Biochemist: What surface does this minibinder cover on its target, bacterial tRNA(adenine(34)) deaminase?

The target sequence is MPLSNTDKMLLAIELAKEAELSDEVPIGAVLIHEEKIIGRGYNLREKTGKTTAHAEIQALEDYNQRNHEWRLPVGTSLFVTAEPCLMCTGALVWARLDYLFYGALDPKSASLRTFLPSIEQGLFDHRFKKVEGGILGDVCGSLLSNYFKKKRP

The starting binder is DDDDDDEDDLLRFFLRLLGGGDGDGEHYEEIAERAAKLIKMWLSDSDHNSPEDWRFAVRLVKSVLEVYRPQR

Folding the sequences together gives this model.
Amino acid sequence: MPLSNTDKMLLAIELAKEAELSDEVPIGAVLIHEEKIIGRGYNLREKTGKTTAHAEIQALEDYNQRNHEWRLPVGTSLFVTAEPCLMCTGALVWARLDYLFYGALDPKSASLRTFLPSIEQGLFDHRFKKVEGGILGDVCGSLLSNYFKKKRP
Amino acid sequence: DDDDDDEDDLLRFFLRLLGGGDGDGEHYEEIAERAAKLIKMWLSDSDHNSPEDWRFAVRLVKSVLEVYRPQR
């Protein structure tokens, strides 16, 4: 049987757990093309000291470094455990990503959903072919909420 | 030292753990198939003989079971 989007999100969730083990915000991302992983990333801001070291950026850089290529193959999917922020959304548009799947919804407005209408109207050089959120959303959300609870008490 | 044989034996071991010996064999067979496919996808991307990759594969099995096992 073919792997579902739920199955593929589990790969990103395990990457998110790697971030948590390193005391990072638990966000993971995986790029998949033709049923193969072509890039992997998890949040590394604290470890690297880089403002931009989000899971999505790390996955893109993993692909870019291994292939010496900025453009993703046609038909590439990203699975990321949280709704991408503005920076990552822009990076994914520039990378020519076709399919964007995410887990936890960001309750704040500064996120993918805020800027998606502008992208779909053709205000940029590229549009996603499909965007779907909420995939294992409760699981992905629990990773985030449990992490931030640990930081408060 | 044949890596294919070792890899197959490890995958079969994990798939049998998912089976559990319960009466829900068809359900656990589907769970095992999903886990096996995810593990193969993970391992095919890199040199899959590292201990870190296999530790990750074990966690994938656990996560698939957690998501798909019957609620009782």

Structural biologist: Binder helices 2 and 3 cover the target's N-terminus and a hydrophobic patch including L3, L10, L11, L15 and I37, bordered by charged D7, E14, E18, R40 and R66. All structures and binding changes here are computed, not measured.

Biochemist: Call the best design so far the reference. The first step edits the binder with L38M. What happens?

Structural biologist: It is predicted to bind more weakly. In helix 2, leucine rests against target L3, D7 and L11. Methionine adds target L10, but contacts shift elsewhere, and binder D45 loses its salt bridge to target R40. Branched leucine may simply fit better.

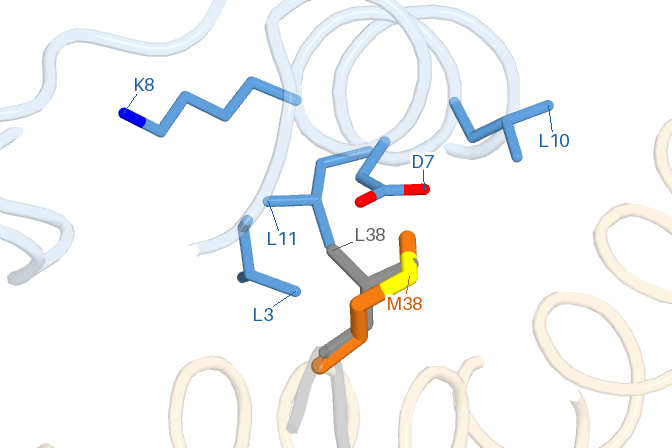
Binder L38M near target L3, D7, L10 and L11, with the old side chain gray, the new orange and target residues blue. Throughout, dashed lines are the polar contacts of just the one model drawn; a bond that most other predictions lack is treated as absent in the text.

Biochemist: What about L15G, D45S and S63A together?

Structural biologist: Predicted affinity is higher, making this the reference. Binder position 45 trades salt bridges with target R40 and R66 for a backbone hydrogen bond to R66. In helix 3, A63 gives up serine's hydrogen bond to target E14 and meets target L10, a plausible nonpolar match. Binder position 15, in helix 1, has no stable contact either way. No edit can be credited individually.

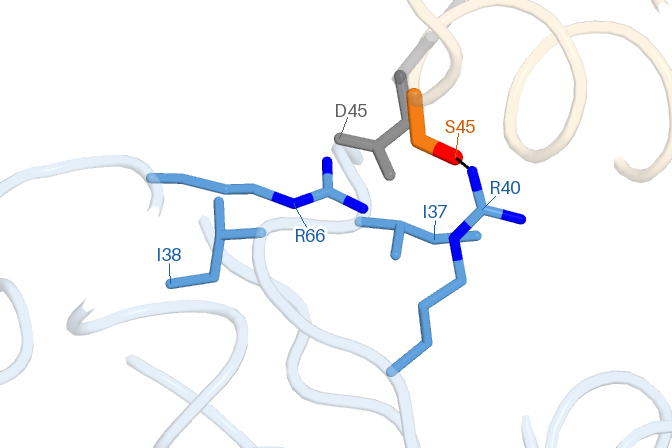
Binder D45S with target I37, I38, R40 and R66.

Biochemist: How do E30R, R34H and L60T fare?

Structural biologist: They are expected to hurt greatly. In helix 2, position 30 leaves target M1, and histidine replaces R34's salt bridge to target D7 with a hydrogen bond. In helix 3, threonine loses leucine's contact with target L11 and only grazes target E14. Both charge pairing and hydrophobic burial probably suffer.

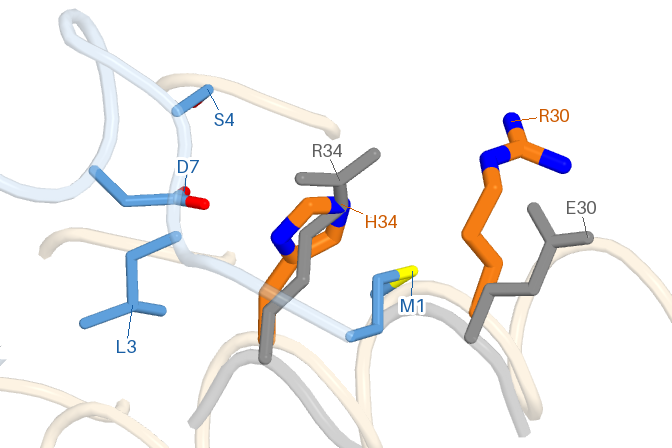
Binder R34H and E30R with target M1, L3, S4 and D7.

Biochemist: And E30K alone?

Structural biologist: That is predicted to be neutral, so the reference stays. Lysine lies against target M1 as glutamate does, suggesting that this contact depends little on charge.

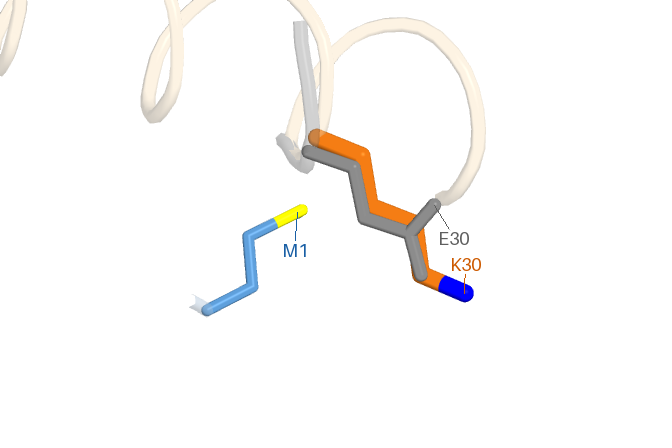
Binder E30K beside target M1.

Biochemist: What does Y68F do?

Structural biologist: Predicted affinity is lower. This helix 3 tyrosine touches target D7 and hydrogen-bonds to it, whereas phenylalanine sits against target T6. Only the hydroxyl is removed, so its bond probably matters.

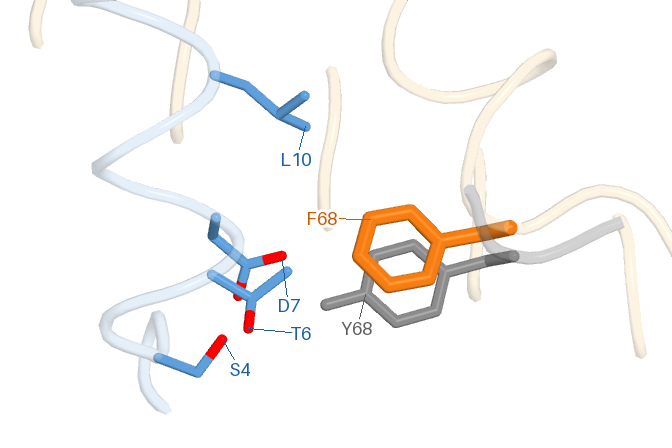
Binder Y68F with target S4, T6, D7 and L10.

Biochemist: The next step combines E33S, K37H and W54Y. What is the result?

Structural biologist: Predicted affinity is about unchanged, and the edits are not kept. In helix 2, serine loses glutamate's hydrogen bond to the target M1 backbone. Histidine preserves lysine's bond to that backbone and its contact with target L3, which may suffice. Neither aromatic residue at binder position 54 steadily touches the target.

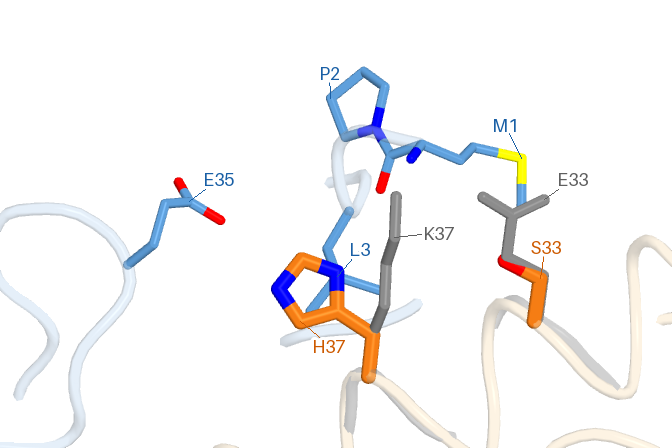
Binder K37H and E33S with target M1, P2, L3 and E35.

Biochemist: How about E30V, L38F and L60W?

Structural biologist: The combination is predicted to be strongly deleterious. The original residues contact target M1, L3, D7 and L11, but the variant cannot be placed reliably, so its contacts are unknown. Larger rings might crowd target L11, which both leucines touch.

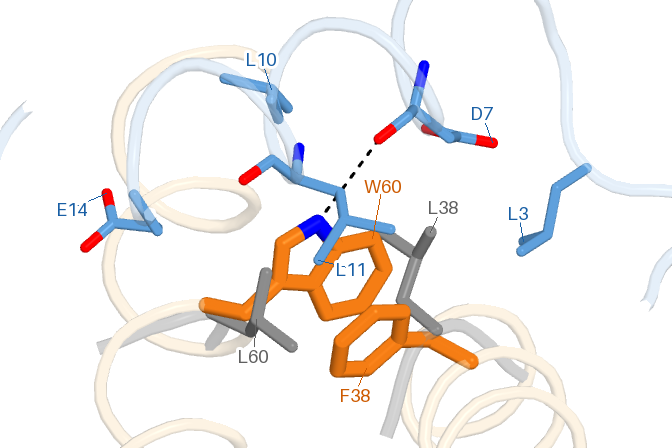
Binder L60W and L38F with target L3, D7, L10, L11 and E14.

Biochemist: And L11R, K37H and Y68H in the binder?

Structural biologist: This variant is predicted to bind more weakly. H37 keeps target L3 but here loses the bond to the target M1 backbone. H68 still hydrogen-bonds to target D7, without tyrosine's packing. Binder position 11 makes no lasting contact either way. A new salt bridge from binder D47 to target R66 apparently cannot compensate.

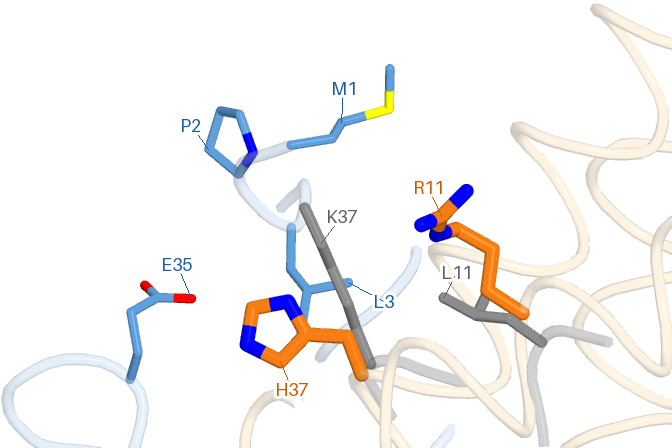
Binder K37H and L11R with target M1, P2, L3 and E35.

Biochemist: What comes of K37V, W42D and S46W?

Structural biologist: Predicted affinity is much lower, and no dependable binding arrangement emerges. In the reference, K37 holds the target's N-terminus, W42 in helix 2 covers target L11, L15 and R40, and loop residue S46 brushes target R40. Replacing a broad ring with a small carboxylate beside leucines is a plausible cause, though not an isolated one.

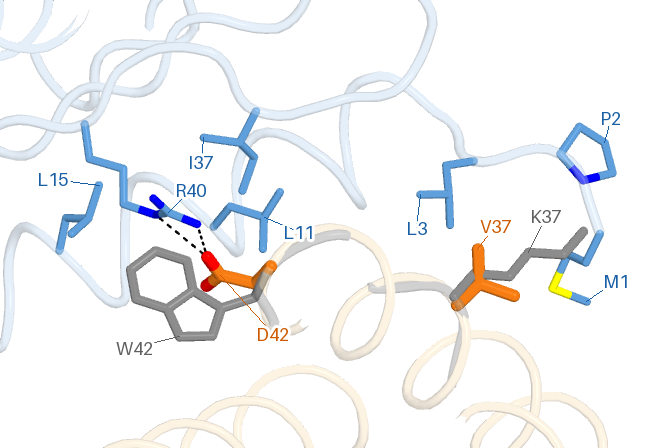
Binder W42D and K37V with target M1, L3, L11, L15, I37 and R40.

Biochemist: What about L38Y, M41R and V67E?

Structural biologist: They are expected to hurt badly. Originally, L38 meets target L3, D7 and L11, M41 meets target E35 and I37, and V67 meets target L10. The variant's placement is uncertain, but added bulk and charge probably suit these largely nonpolar contacts poorly.

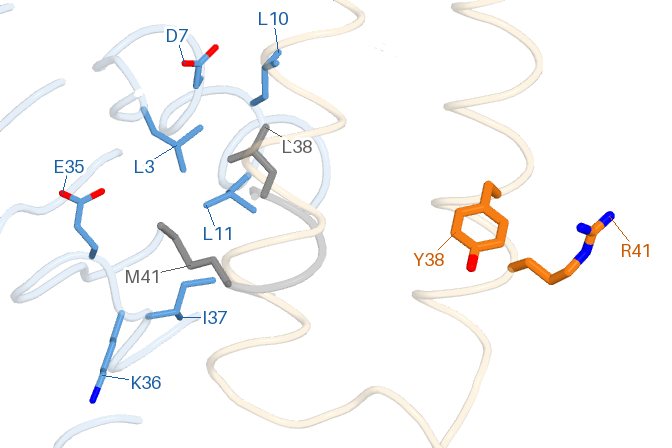
Binder M41R and L38Y, overlaid on the earlier pose, with target L3, D7, L11, E35 and I37.

Biochemist: How does S46R fare?

Structural biologist: It is predicted to bind more tightly and becomes the reference. Where serine only skims target R40, arginine lies along target R40 and R66 and forms a salt bridge with target D62. Binder D53 also pairs with target R40, and binder W42 regains target I37. These gains seem to outweigh the nearby positive charges and the loss of binder S45's backbone bond to target R66.

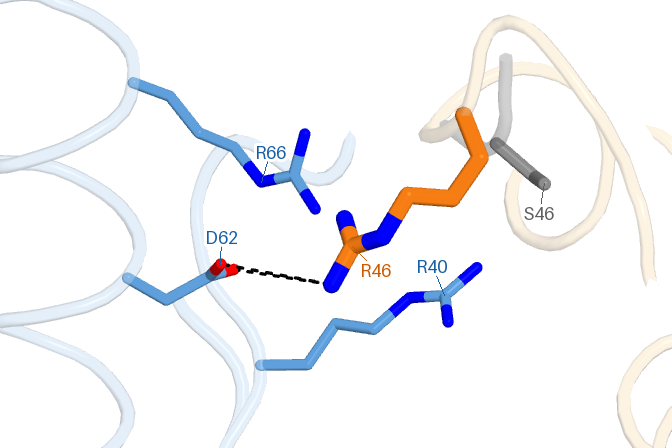
Binder S46R with target R40, D62 and R66.

Biochemist: And a step with E33V, L38K and M41F?

Structural biologist: That design is predicted to bind far more weakly. These helix 2 positions normally span target M1, L3, D7, L11 and E35 through I37. There is no trustworthy model of the new contacts, although burying lysine among leucines could be costly.

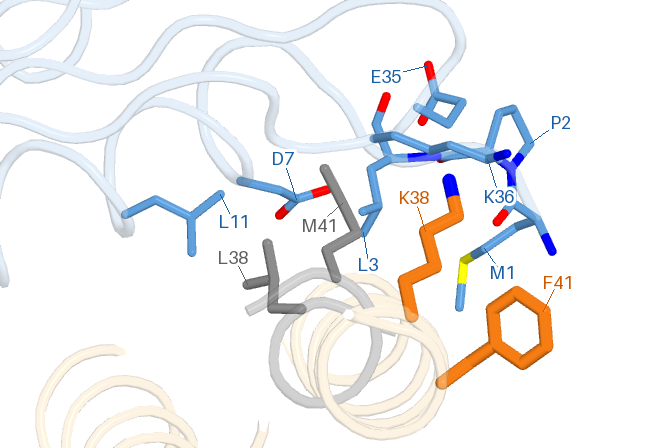
Binder M41F and L38K, overlaid on the earlier pose, with target L3, D7, L11, E35 and K36.

Biochemist: What does R34L do?

Structural biologist: It is predicted to be deleterious. Leucine touches target D7 but cannot form arginine's salt bridge, and binder positions 30, 33 and 34 all lose target M1. Arginine's charge and reach probably help secure this edge.

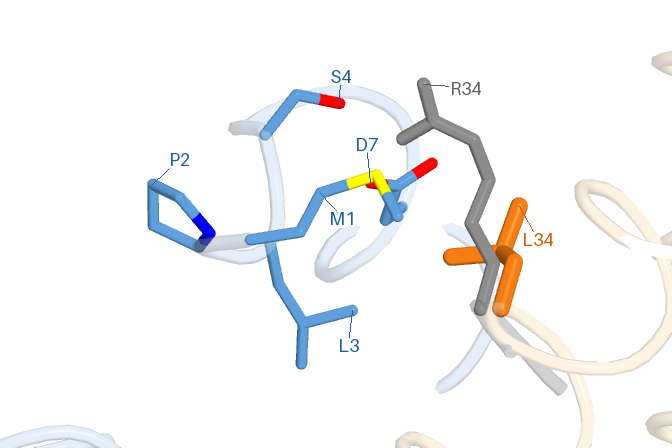
Binder R34L with target M1, L3, S4 and D7.

Biochemist: How about S45L, R46Y and D53W?

Structural biologist: Predicted affinity is far lower. Leucine contacts target I37, I38 and R66 but lacks serine's hydrogen bond to target R40. Tyrosine bonds to R40 while giving up the salt bridge to target D62. Tryptophan, in helix 3, loses aspartate's pairing with R40 and finds no steady partner. The missing charge pairs may explain the drop.

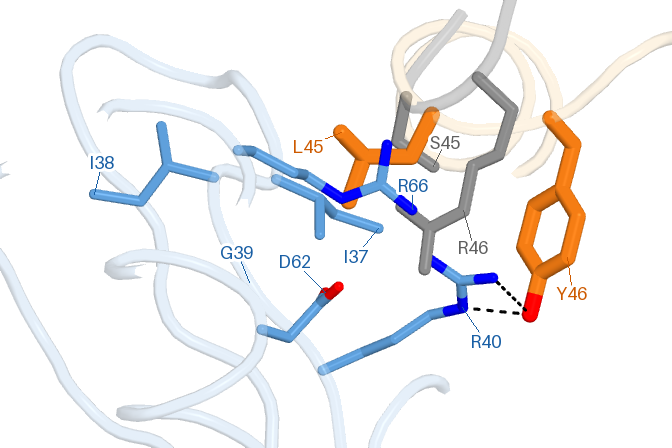
Binder S45L and R46Y with target I37, I38, R40, D62 and R66.

Biochemist: And E33P?

Structural biologist: It is expected to hurt. Proline loses glutamate's hydrogen bond and packing with target M1, while binder E30 leaves M1 and binder W42 leaves target I37. Since the neutral combination containing E33S also lacks that bond, proline's distortion of helix 2 may be the greater problem.

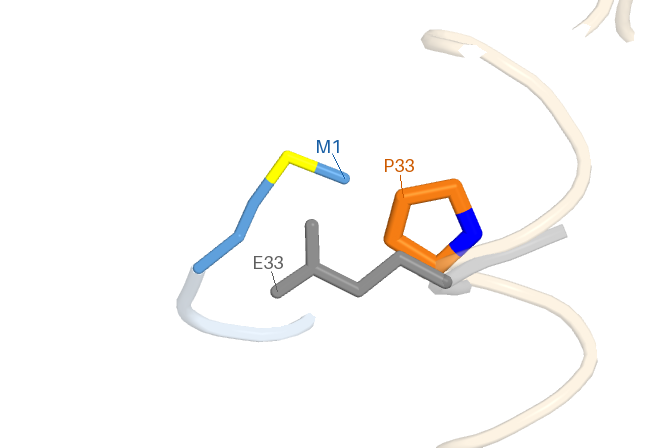
Binder E33P beside target M1.

Biochemist: What happens with D47P?

Structural biologist: It is predicted to be neutral and is not kept. Neither residue at this loop position steadily contacts the target, which may explain the tolerance. Binder L60 gains target E14, while binder M41, W42 and R46 lose packing against target K36, I37 and R40, respectively, apparently at little net cost.

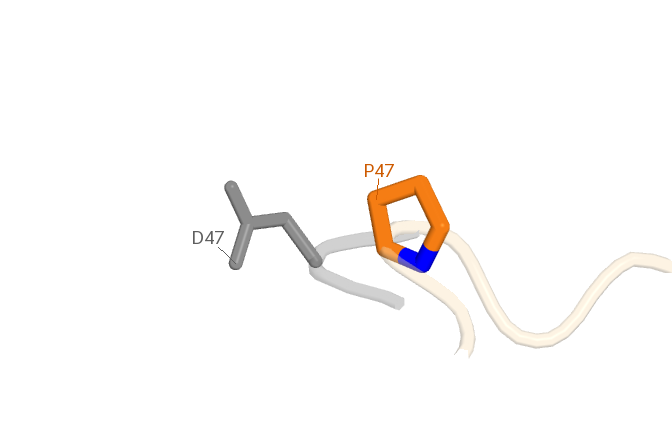
Binder D47P, with no target residue close enough to draw.

Biochemist: Which design is best overall?

Structural biologist: The one carrying L15G, D45S, S63A and S46R. It is predicted to bind more tightly than the start, with a confidently modelled interface.

Its sequence is DDDDDDEDDLLRFFGRLLGGGDGDGEHYEEIAERAAKLIKMWLSSRDHNSPEDWRFAVRLVKAVLEVYRPQR

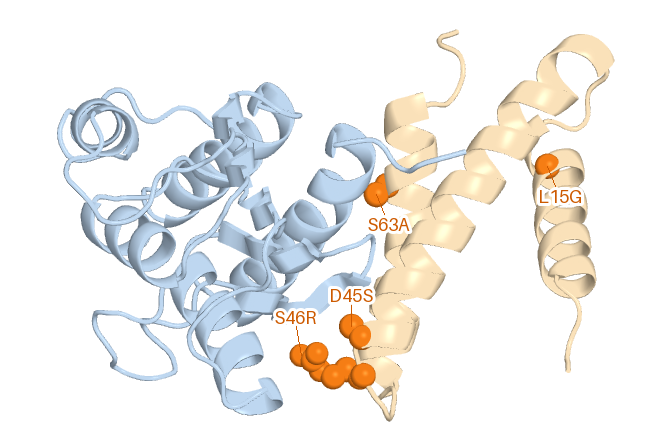
The final complex, with the target pale blue, the binder pale orange and side chains that differ from the start as orange spheres.

Biochemist: So what does this target want from a binder?

Structural biologist: The predictions favor a nonpolar center of binder L38, M41, W42, L60, A63 and V67 over the target's leucines and I37. Leucine is preferred to methionine at 38, while evidence for the others comes from combined edits.

Around that center, they favor specific polar partners: binder R34's positive charge and Y68's hydroxyl for target D7, a hydrogen-bond donor at binder 37 for the target M1 backbone, and arginine at binder 46 to reach target D62. Small, polar S45 and acidic D53 on the binder meet target R40. Binder F56 and R59 contact target E14 and E18, though no step tests them.

Binder position 30 tolerates lysine, and loop position 47 tolerates proline. The predictions argue against proline at 33 in helix 2, against removing the partners of target D7, and against combinations that put extra bulk or charge into the nonpolar center.